The target is a surface-adhesin protein E-like domain-containing protein from Pseudomonadota.

Target sequence: MRLTMLALLPLLAPQPAFAESWRLAAYSSNAPQLVYLVDIDSVQRSGTTVTFRQQTLYESTTDTRDFDRTMTTRQADCGSNTSFMRDSSFYVAGKYLDTEAGPSDSTTAQSGSVLRQLIDTVCGRSDYFSPILPAPESWVREKFRSGF

Starting binder sequence: SRRELRRMLRWAIAHYEALLSDNESRDIPEEAESIAADILARMEDLSSEEFQSELEDVYERYGGNPYVVLAILQKIAKAL

Folding the sequences together gives this model.
Amino acid sequence: MRLTMLALLPLLAPQPAFAESWRLAAYSSNAPQLVYLVDIDSVQRSGTTVTFRQQTLYESTTDTRDFDRTMTTRQADCGSNTSFMRDSSFYVAGKYLDTEAGPSDSTTAQSGSVLRQLIDTVCGRSDYFSPILPAPESWVREKFRSGF
Amino acid sequence: SRRELRRMLRWAIAHYEALLSDNESRDIPEEAESIAADILARMEDLSSEEFQSELEDVYERYGGNPYVVLAILQKIAKAL
Repeated sequence: MRLTMLALLPLLAPQPAFAESWRLAAYSSNAPQLVYLVDIDSVQRSGTTVTFRQQTLYESTTDTRDFDRTMTTRQADCGSNTSFMRDSSFYVAGKYLDTEAGPSDSTTAQSGSVLRQLIDTVCGRSDYFSPILPAPESWVREKFRSGF
Repeated sequence: SRRELRRMLRWAIAHYEALLSDNESRDIPEEAESIAADILARMEDLSSEEFQSELEDVYERYGGNPYVVLAILQKIAKAL
């Protein structure tokens, strides 16, 4: 039925690109402050592998890091606690800087690192640290000021 | 290119900062200063591919210590 196919194509093609269900997945308990947010609607599982969209937010830039936010696609192995970044876009004060298209080398997340905390959360071994955040960047920025 | 080197460094710095388990140990070892200085001294003669190979050697030799790797990356990034 040609009518049914035509009705579905417009609804599927022009989807908004907004991240819709961001939750706090990991954060540093020590300075300097950084956090990982995960879009829980982006989480895809295949065996022990999980692929997801994340943001990293940093409290500020430094003299060696010129960005304060990333948007990254990460793939992790829940059995070995390894992961790599498929791609990352870098931002400072809301302005786009550049994109690295991947993949990175795969690296084991050491116990006690914030990256390991992220992997534990997306693999279901730990709970998320927030409900779904309607305004995730603003919420995190306020927490940098007031404390987690 | 310089832009490509900057992109590689951003990515690596973000990765290794996430691997630190305790931020109080931020002293830069003398070894890291020497390794970064050696790479920087040769960097004008390196292609982007050769520079990537230098960074891969750092990861292979020192990847078990994120503090050392991060110190090397940060010194290179500050000079760029």

All structures here are computed predictions, and each outcome reflects scoring of the modelled interface rather than a measurement.

## Variant 1

E56R replaces a glutamate in binder helix 3 that has no lasting contact with the target. By the score, the variant is far superior to the starting design, and it becomes the incumbent. Arg56 forms a salt bridge with target Asp105, suggesting that a positive charge suits this acidic loop residue. Elsewhere, binder Arg6 and Ile13 gain contacts and Lys78 loses its salt bridge.

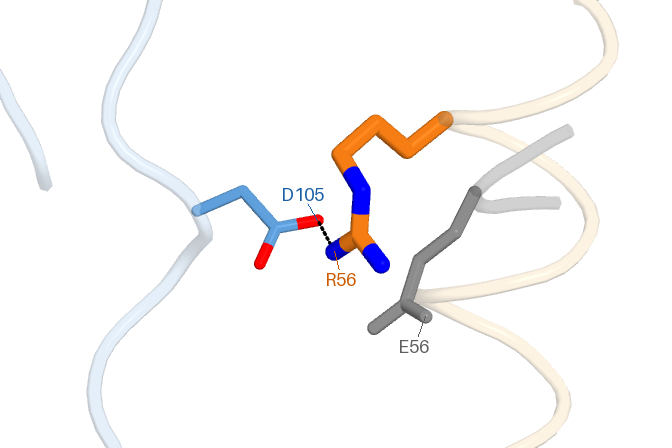
E56R beside target Asp105, with the old binder laid onto the new pose, the old side chain gray, the new one orange and the target blue. Throughout, dashed lines are the polar contacts of just the one model drawn; only those that persist from model to model count as bonds in the text.

## Variant 2

Q74S shortens a helix 4 residue that rests against target Thr64. The variant scores level with the incumbent and is not retained. Ser74 keeps the contact and adds a hydrogen bond to Thr64, so the length of glutamine appears unnecessary.

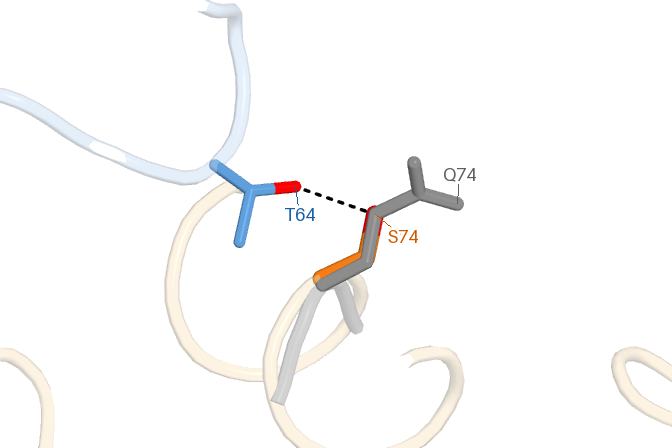
Q74S beside target Thr64.

## Variant 3

R56Q removes the charge that pairs with target Asp105. The result is inferior by the score. Gln56 finds no consistent partner, and binder Gln52 loses its hydrogen bond to the Asp105 backbone, which suggests that the salt bridge helps hold helix 3 against this loop.

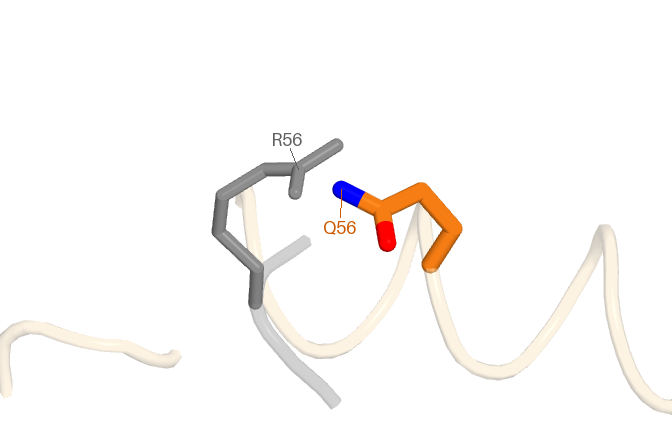
R56Q, with the old binder laid onto the new pose.

## Variant 4

In helix 1, R7Y replaces an arginine that lies along target Asp98, Thr99 and Glu100 and pairs with both acids. This variant is far inferior to the incumbent. Tyr7 touches only Asp98, and the likely problem is that a neutral ring cannot complement this acidic strand.

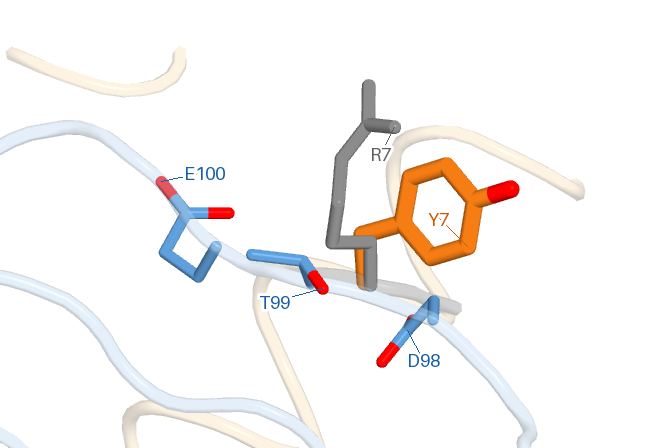
R7Y with target Asp98, Thr99 and Glu100.

## Variant 5

R10K/W11K/A18Y alters helix 1. Arg10 pairs with target Asp66 and lies against Phe67, Phe90 and Leu97; Trp11 covers a target patch including Met85 and Phe90; Ala18 touches target Leu115.

The combination scores as far inferior, and the pose shifts. Lys10 still forms salt bridges and Tyr18 reaches target Ser113, but Lys11 gives up the hydrophobic patch and hydrogen-bonds to the target backbone. Losing the aromatic ring is a plausible cause, although the mutations are not tested separately.

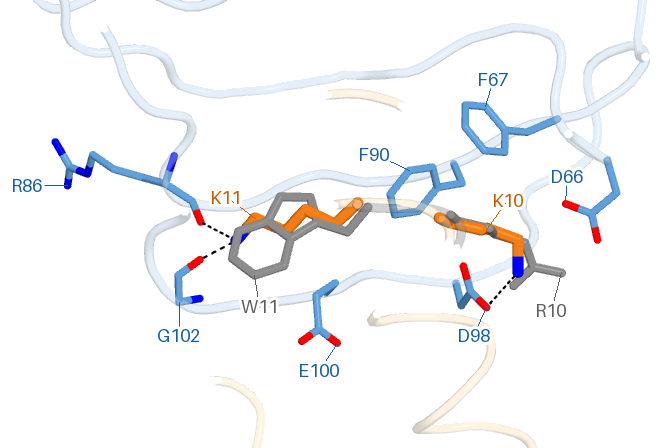
R10K/W11K with target residues including Asp66, Phe67, Phe90 and Glu100.

## Variant 6

A14G/N23L/Y59F changes a helix 1 alanine touching target Phe67, a loop asparagine grazing target Asn30 and a helix 3 tyrosine hydrogen-bonded to target Gln110. By the score it is markedly inferior. Leu23 settles against target Gln110, Gly112 and Ser113, but Gly14 makes only faint contact and Phe59 lacks the bonding hydroxyl. Either loss may contribute, as may glycine's tendency to destabilize helices.

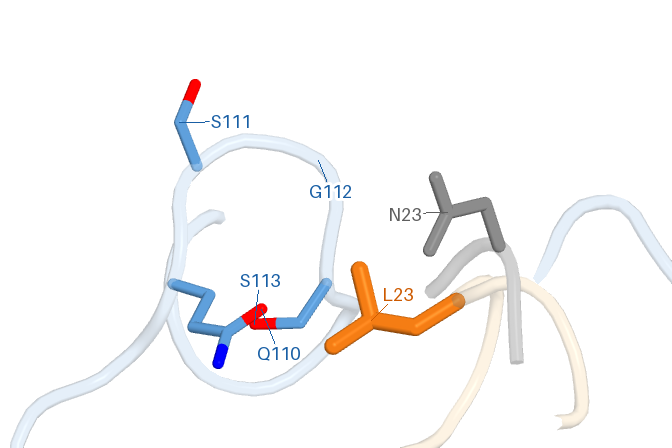
N23L with target Gln110 to Ser113, the old binder laid onto the new pose.

## Variant 7

R3A/R10L/D22T replaces the helix 1 arginines paired with target Asp98 and Asp66, along with a loop aspartate that hydrogen-bonds to target Ser29, Asn30 and Gly112. The variant proves far inferior. Ala3 disengages, Leu10 only skims the target loop around Asp66, and Thr22 merely rests on Gly112. The combined loss of polar pairings probably accounts for the decline.

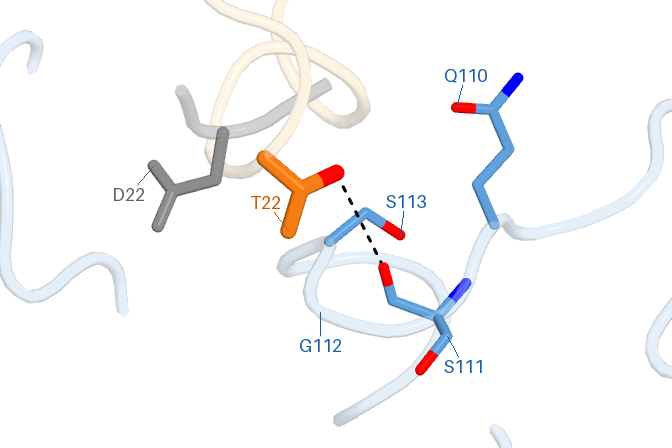
D22T with target Gln110 to Ser113, the old binder laid onto the new pose.

## Variant 8

W11F/A14F/Q74T changes the tryptophan over target Met85 and Phe90, the alanine one helical turn away that touches target Phe67, and the glutamine against target Thr64. The variant is superior by the score and becomes the incumbent, carrying these mutations forward with E56R.

Phe11 keeps the tryptophan's contacts and adds target Ser88. Phe14 extends beyond Phe67 to target Thr56, Thr70, Thr72, Met85, Ser88 and Phe90, while Thr74 hydrogen-bonds to Thr64. The ring at position 14 appears to cover a strand surface that alanine leaves open, though this comparison cannot apportion the gain.

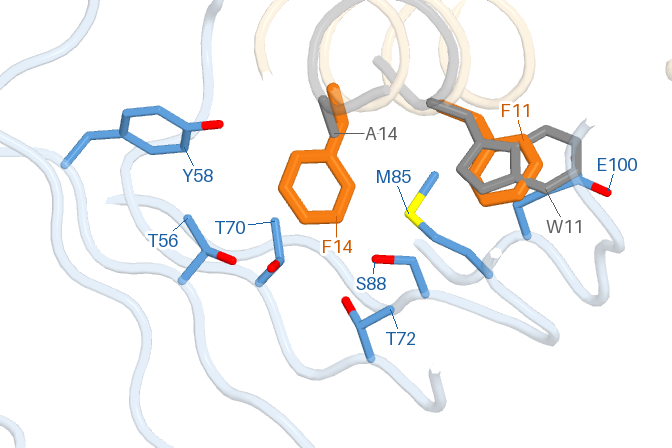
W11F/A14F with target residues including Thr56, Thr70, Thr72, Met85 and Ser88.

## Variant 9

R3K/F11N/E24N exchanges the ring over target Met85 and Phe90, plus Arg3 and loop residue Glu24, which only brush target Asp98 and Gln110, respectively. It is inferior to the incumbent. Asn11 contacts only target Glu100, Lys3 has no stable partner, and binder Arg7 loses its packing. Reduced nonpolar contact probably outweighs the new hydrogen bonds, including that from Asn24 to Gln110.

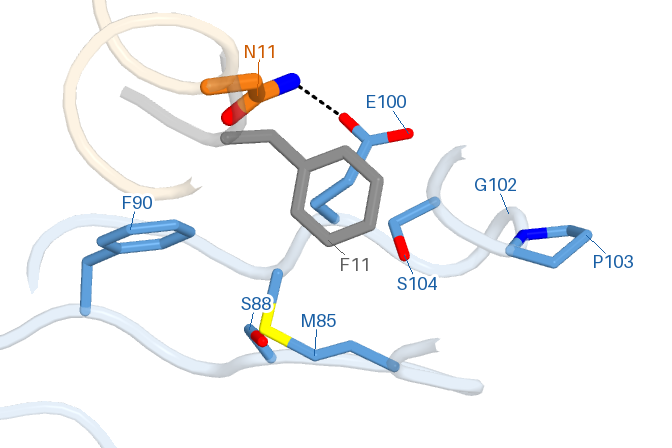
F11N with target residues including Met85, Phe90 and Glu100.

## Variant 10

Q52R replaces a helix 3 glutamine that hydrogen-bonds to the backbone of target Pro103 and Asp105. The score places the variant as inferior. Arg52 pairs with target Glu100 instead, and binder Arg56 loses Asp105. The new salt bridge apparently does not repay the lost hold on this loop.

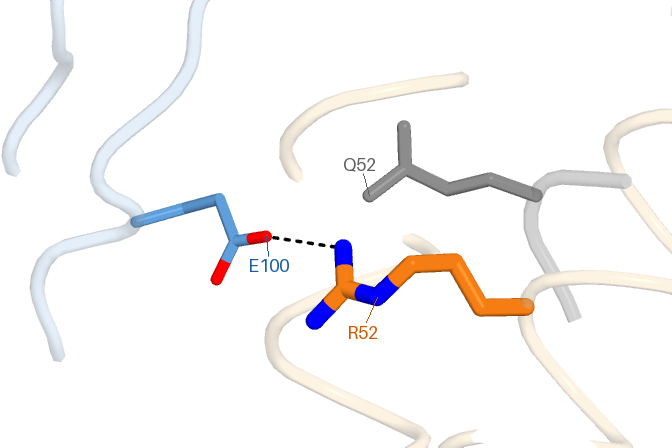
Q52R with target Glu100, the old binder laid onto the new pose.

## Variant 11

F14A/H15P/R56Q replaces the ring lying on the target strands, together with His15 and Arg56, which both contact target Asp105. The outcome is far inferior. The binder cannot be placed reliably, so contacts offer no explanation. Removal of the ring, loss of the charge and distortion of helix 1 by proline could all contribute.

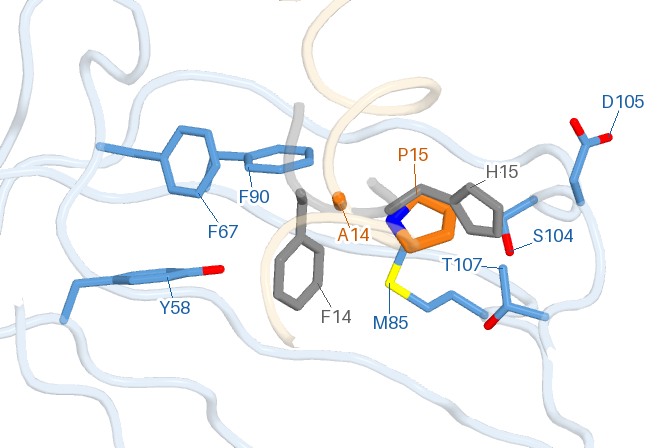
F14A/H15P with target residues including Phe67, Met85, Phe90 and Asp105.

## Variant 12

F14K/R56K/L70R changes the same ring, the arginine paired with target Asp105, and a helix 4 leucine in marginal contact with target Thr64. Against the incumbent, it is far inferior. Lys56 preserves the salt bridge and Arg70 remains peripheral. Lys14 hydrogen-bonds to target Thr56 and Thr70, but it brings a positive charge into a partly nonpolar site near target Arg74, which is the likeliest penalty.

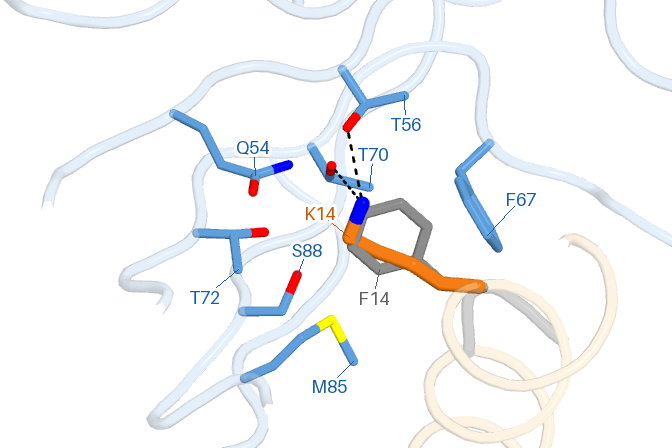
F14K with target residues including Thr56, Phe67, Thr70 and Met85.

## Variant 13

R56Y puts an aromatic side chain in place of the partner of target Asp105. By the score, this is inferior. Tyr56 makes no persistent contact, and binder Gln52 loses its hydrogen bonds to the target backbone. As in variant 3, a neutral residue seems less able to secure helix 3.

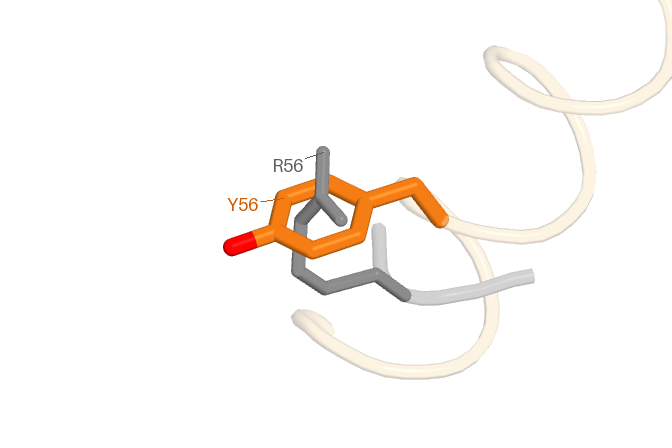
R56Y, with the old binder laid onto the new pose.

## Variant 14

R10E/L19K/E24R reverses the charge paired with target Asp66, replaces a helix 1 leucine resting on target Thr107, and reverses the charge near target Gln110. The variant is far inferior, and its binding arrangement is too uncertain to interpret. Repulsion between Glu10 and Asp66 is plausible, but the other mutations may share responsibility.

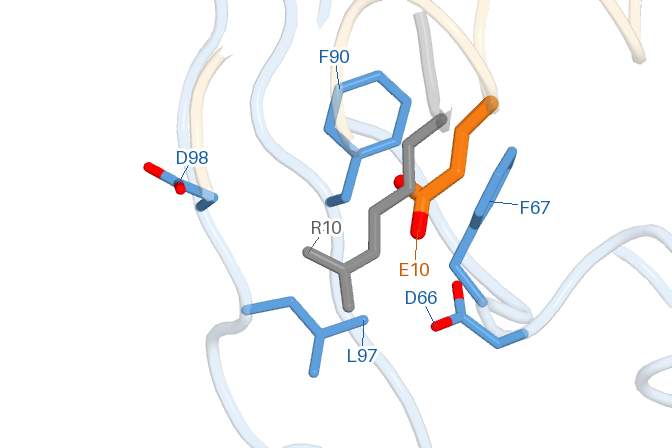
R10E with target Asp66, Phe67, Phe90, Leu97 and Asp98, the variant laid onto the earlier pose.

## Variant 15

R10I/E17Y/S48R replaces the helix 1 residues that form salt bridges with target Asp66 and Arg65, and a helix 3 serine just reaching target Glu100. It scores as greatly inferior. No dependable complex is predicted, so the removal of both charged partners of the target loop is only a possible explanation.

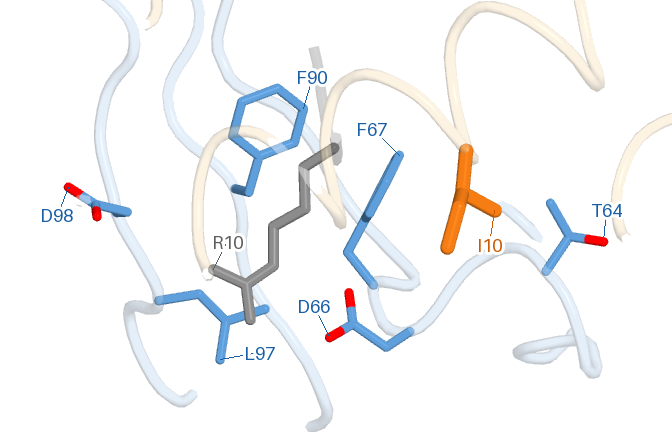
R10I with target residues including Asp66, Phe67 and Phe90, the variant laid onto the earlier pose.

## Variant 16

L19D/E24N/R56Q changes the leucine on target Thr107, the glutamate grazing target Gln110 and the arginine paired with target Asp105. The score is essentially unchanged, and the incumbent stays. Asp19 and Asn24 both hydrogen-bond to Gln110, while Gln56 scarcely reaches Asp105. Because R56Q alone is inferior in an earlier background, these bonds and others gained by binder Glu17 and Ala18 may offset the missing salt bridge.

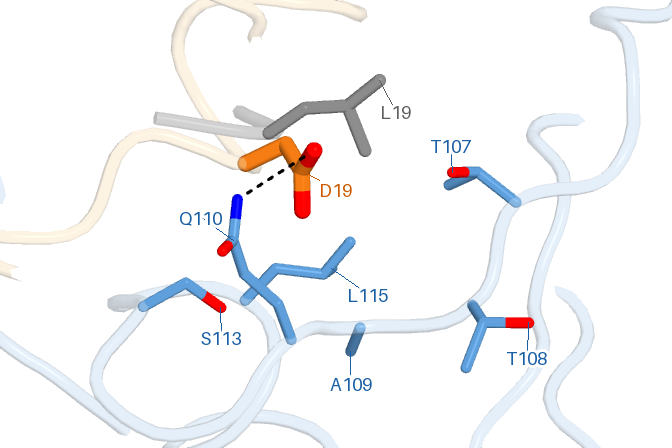
L19D with target residues including Thr107, Gln110 and Leu115.

## Variant 17

F11W/H15K/A77K returns tryptophan to the site over target Met85 and Phe90, replaces the histidine against target Asp105, and lengthens a helix 4 alanine at the edge of target Asp63 and Thr64. The variant is comparable to the incumbent and is not carried forward. Trp11 covers much the same patch, Lys15 pairs with Asp105, and Lys77 hydrogen-bonds to the Asp63 backbone. Binder Arg7 loses its salt bridge to target Glu100, perhaps cancelling these gains.

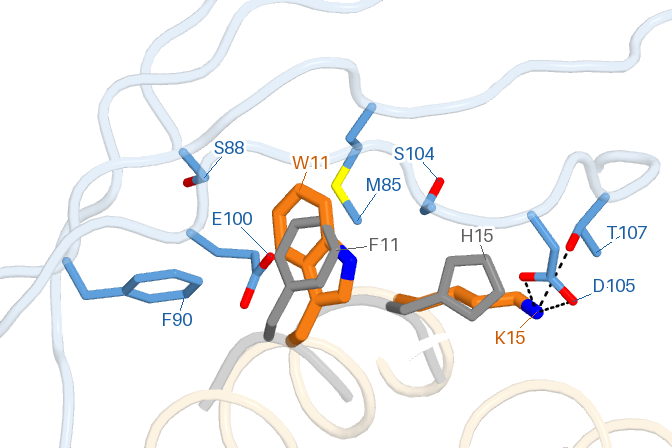
F11W/H15K with target residues including Met85, Phe90, Asp105 and Thr107.

## Variant 18

F14N substitutes a small amide for the ring that spans target Phe67, Met85, Phe90 and the neighbouring threonines. This mutation alone leaves the design far inferior by the score. Asn14 touches Phe67 and hydrogen-bonds to target Tyr58 but vacates the rest of the surface, and binder Gln52 and Arg56 also lose contacts. The site appears to reward nonpolar bulk over hydrogen bonding.

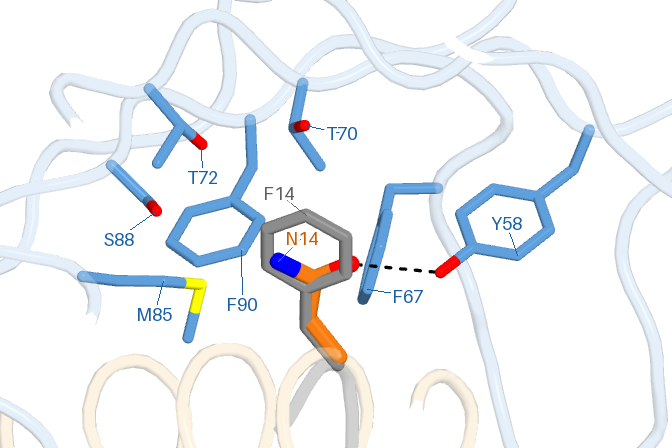
F14N with target residues including Tyr58, Phe67, Met85 and Phe90.

## Final design and target preferences

The best design overall is variant 8, which carries W11F/A14F/E56R/Q74T. It is far superior to the starting design by the score, and its interface is predicted with confidence.

Final binder sequence: SRRELRRMLRFAIFHYEALLSDNESRDIPEEAESIAADILARMEDLSSEEFQSELRDVYERYGGNPYVVLAILTKIAKAL

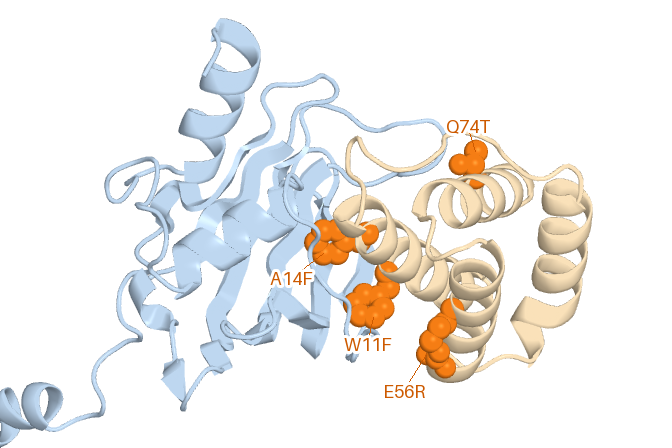
The final complex, with the target pale blue, the binder pale orange and the side chains of W11F/A14F/E56R/Q74T as orange spheres.

The predictions favor an aromatic centre on binder helix 1, set against the target surface around Met85 and Phe90. Phenylalanine is the best residue tried at position 14, and either phenylalanine or tryptophan appears to serve at position 11. Complementary charges surround this centre: binder Arg7 with target Glu100, binder Arg10 with target Asp66, and binder Glu17 with target Arg65. Of these, only Arg7 is tested alone.

On helix 3, the predictions favor a positive charge at position 56 facing target Asp105, with glutamine at position 52 bonding to the backbone of the same loop. Hydrogen bonds to target Gln110 may help substitute for that charge. Binder position 74, beside target Thr64, seems to accept glutamine, serine or threonine.

The changes to avoid, by these predictions, are small polar or charged residues at binder positions 11 and 14, loss of arginine at 7 or 10, and probably glycine or proline within helix 1. A new salt bridge is also unlikely to improve predicted binding when it displaces existing contacts.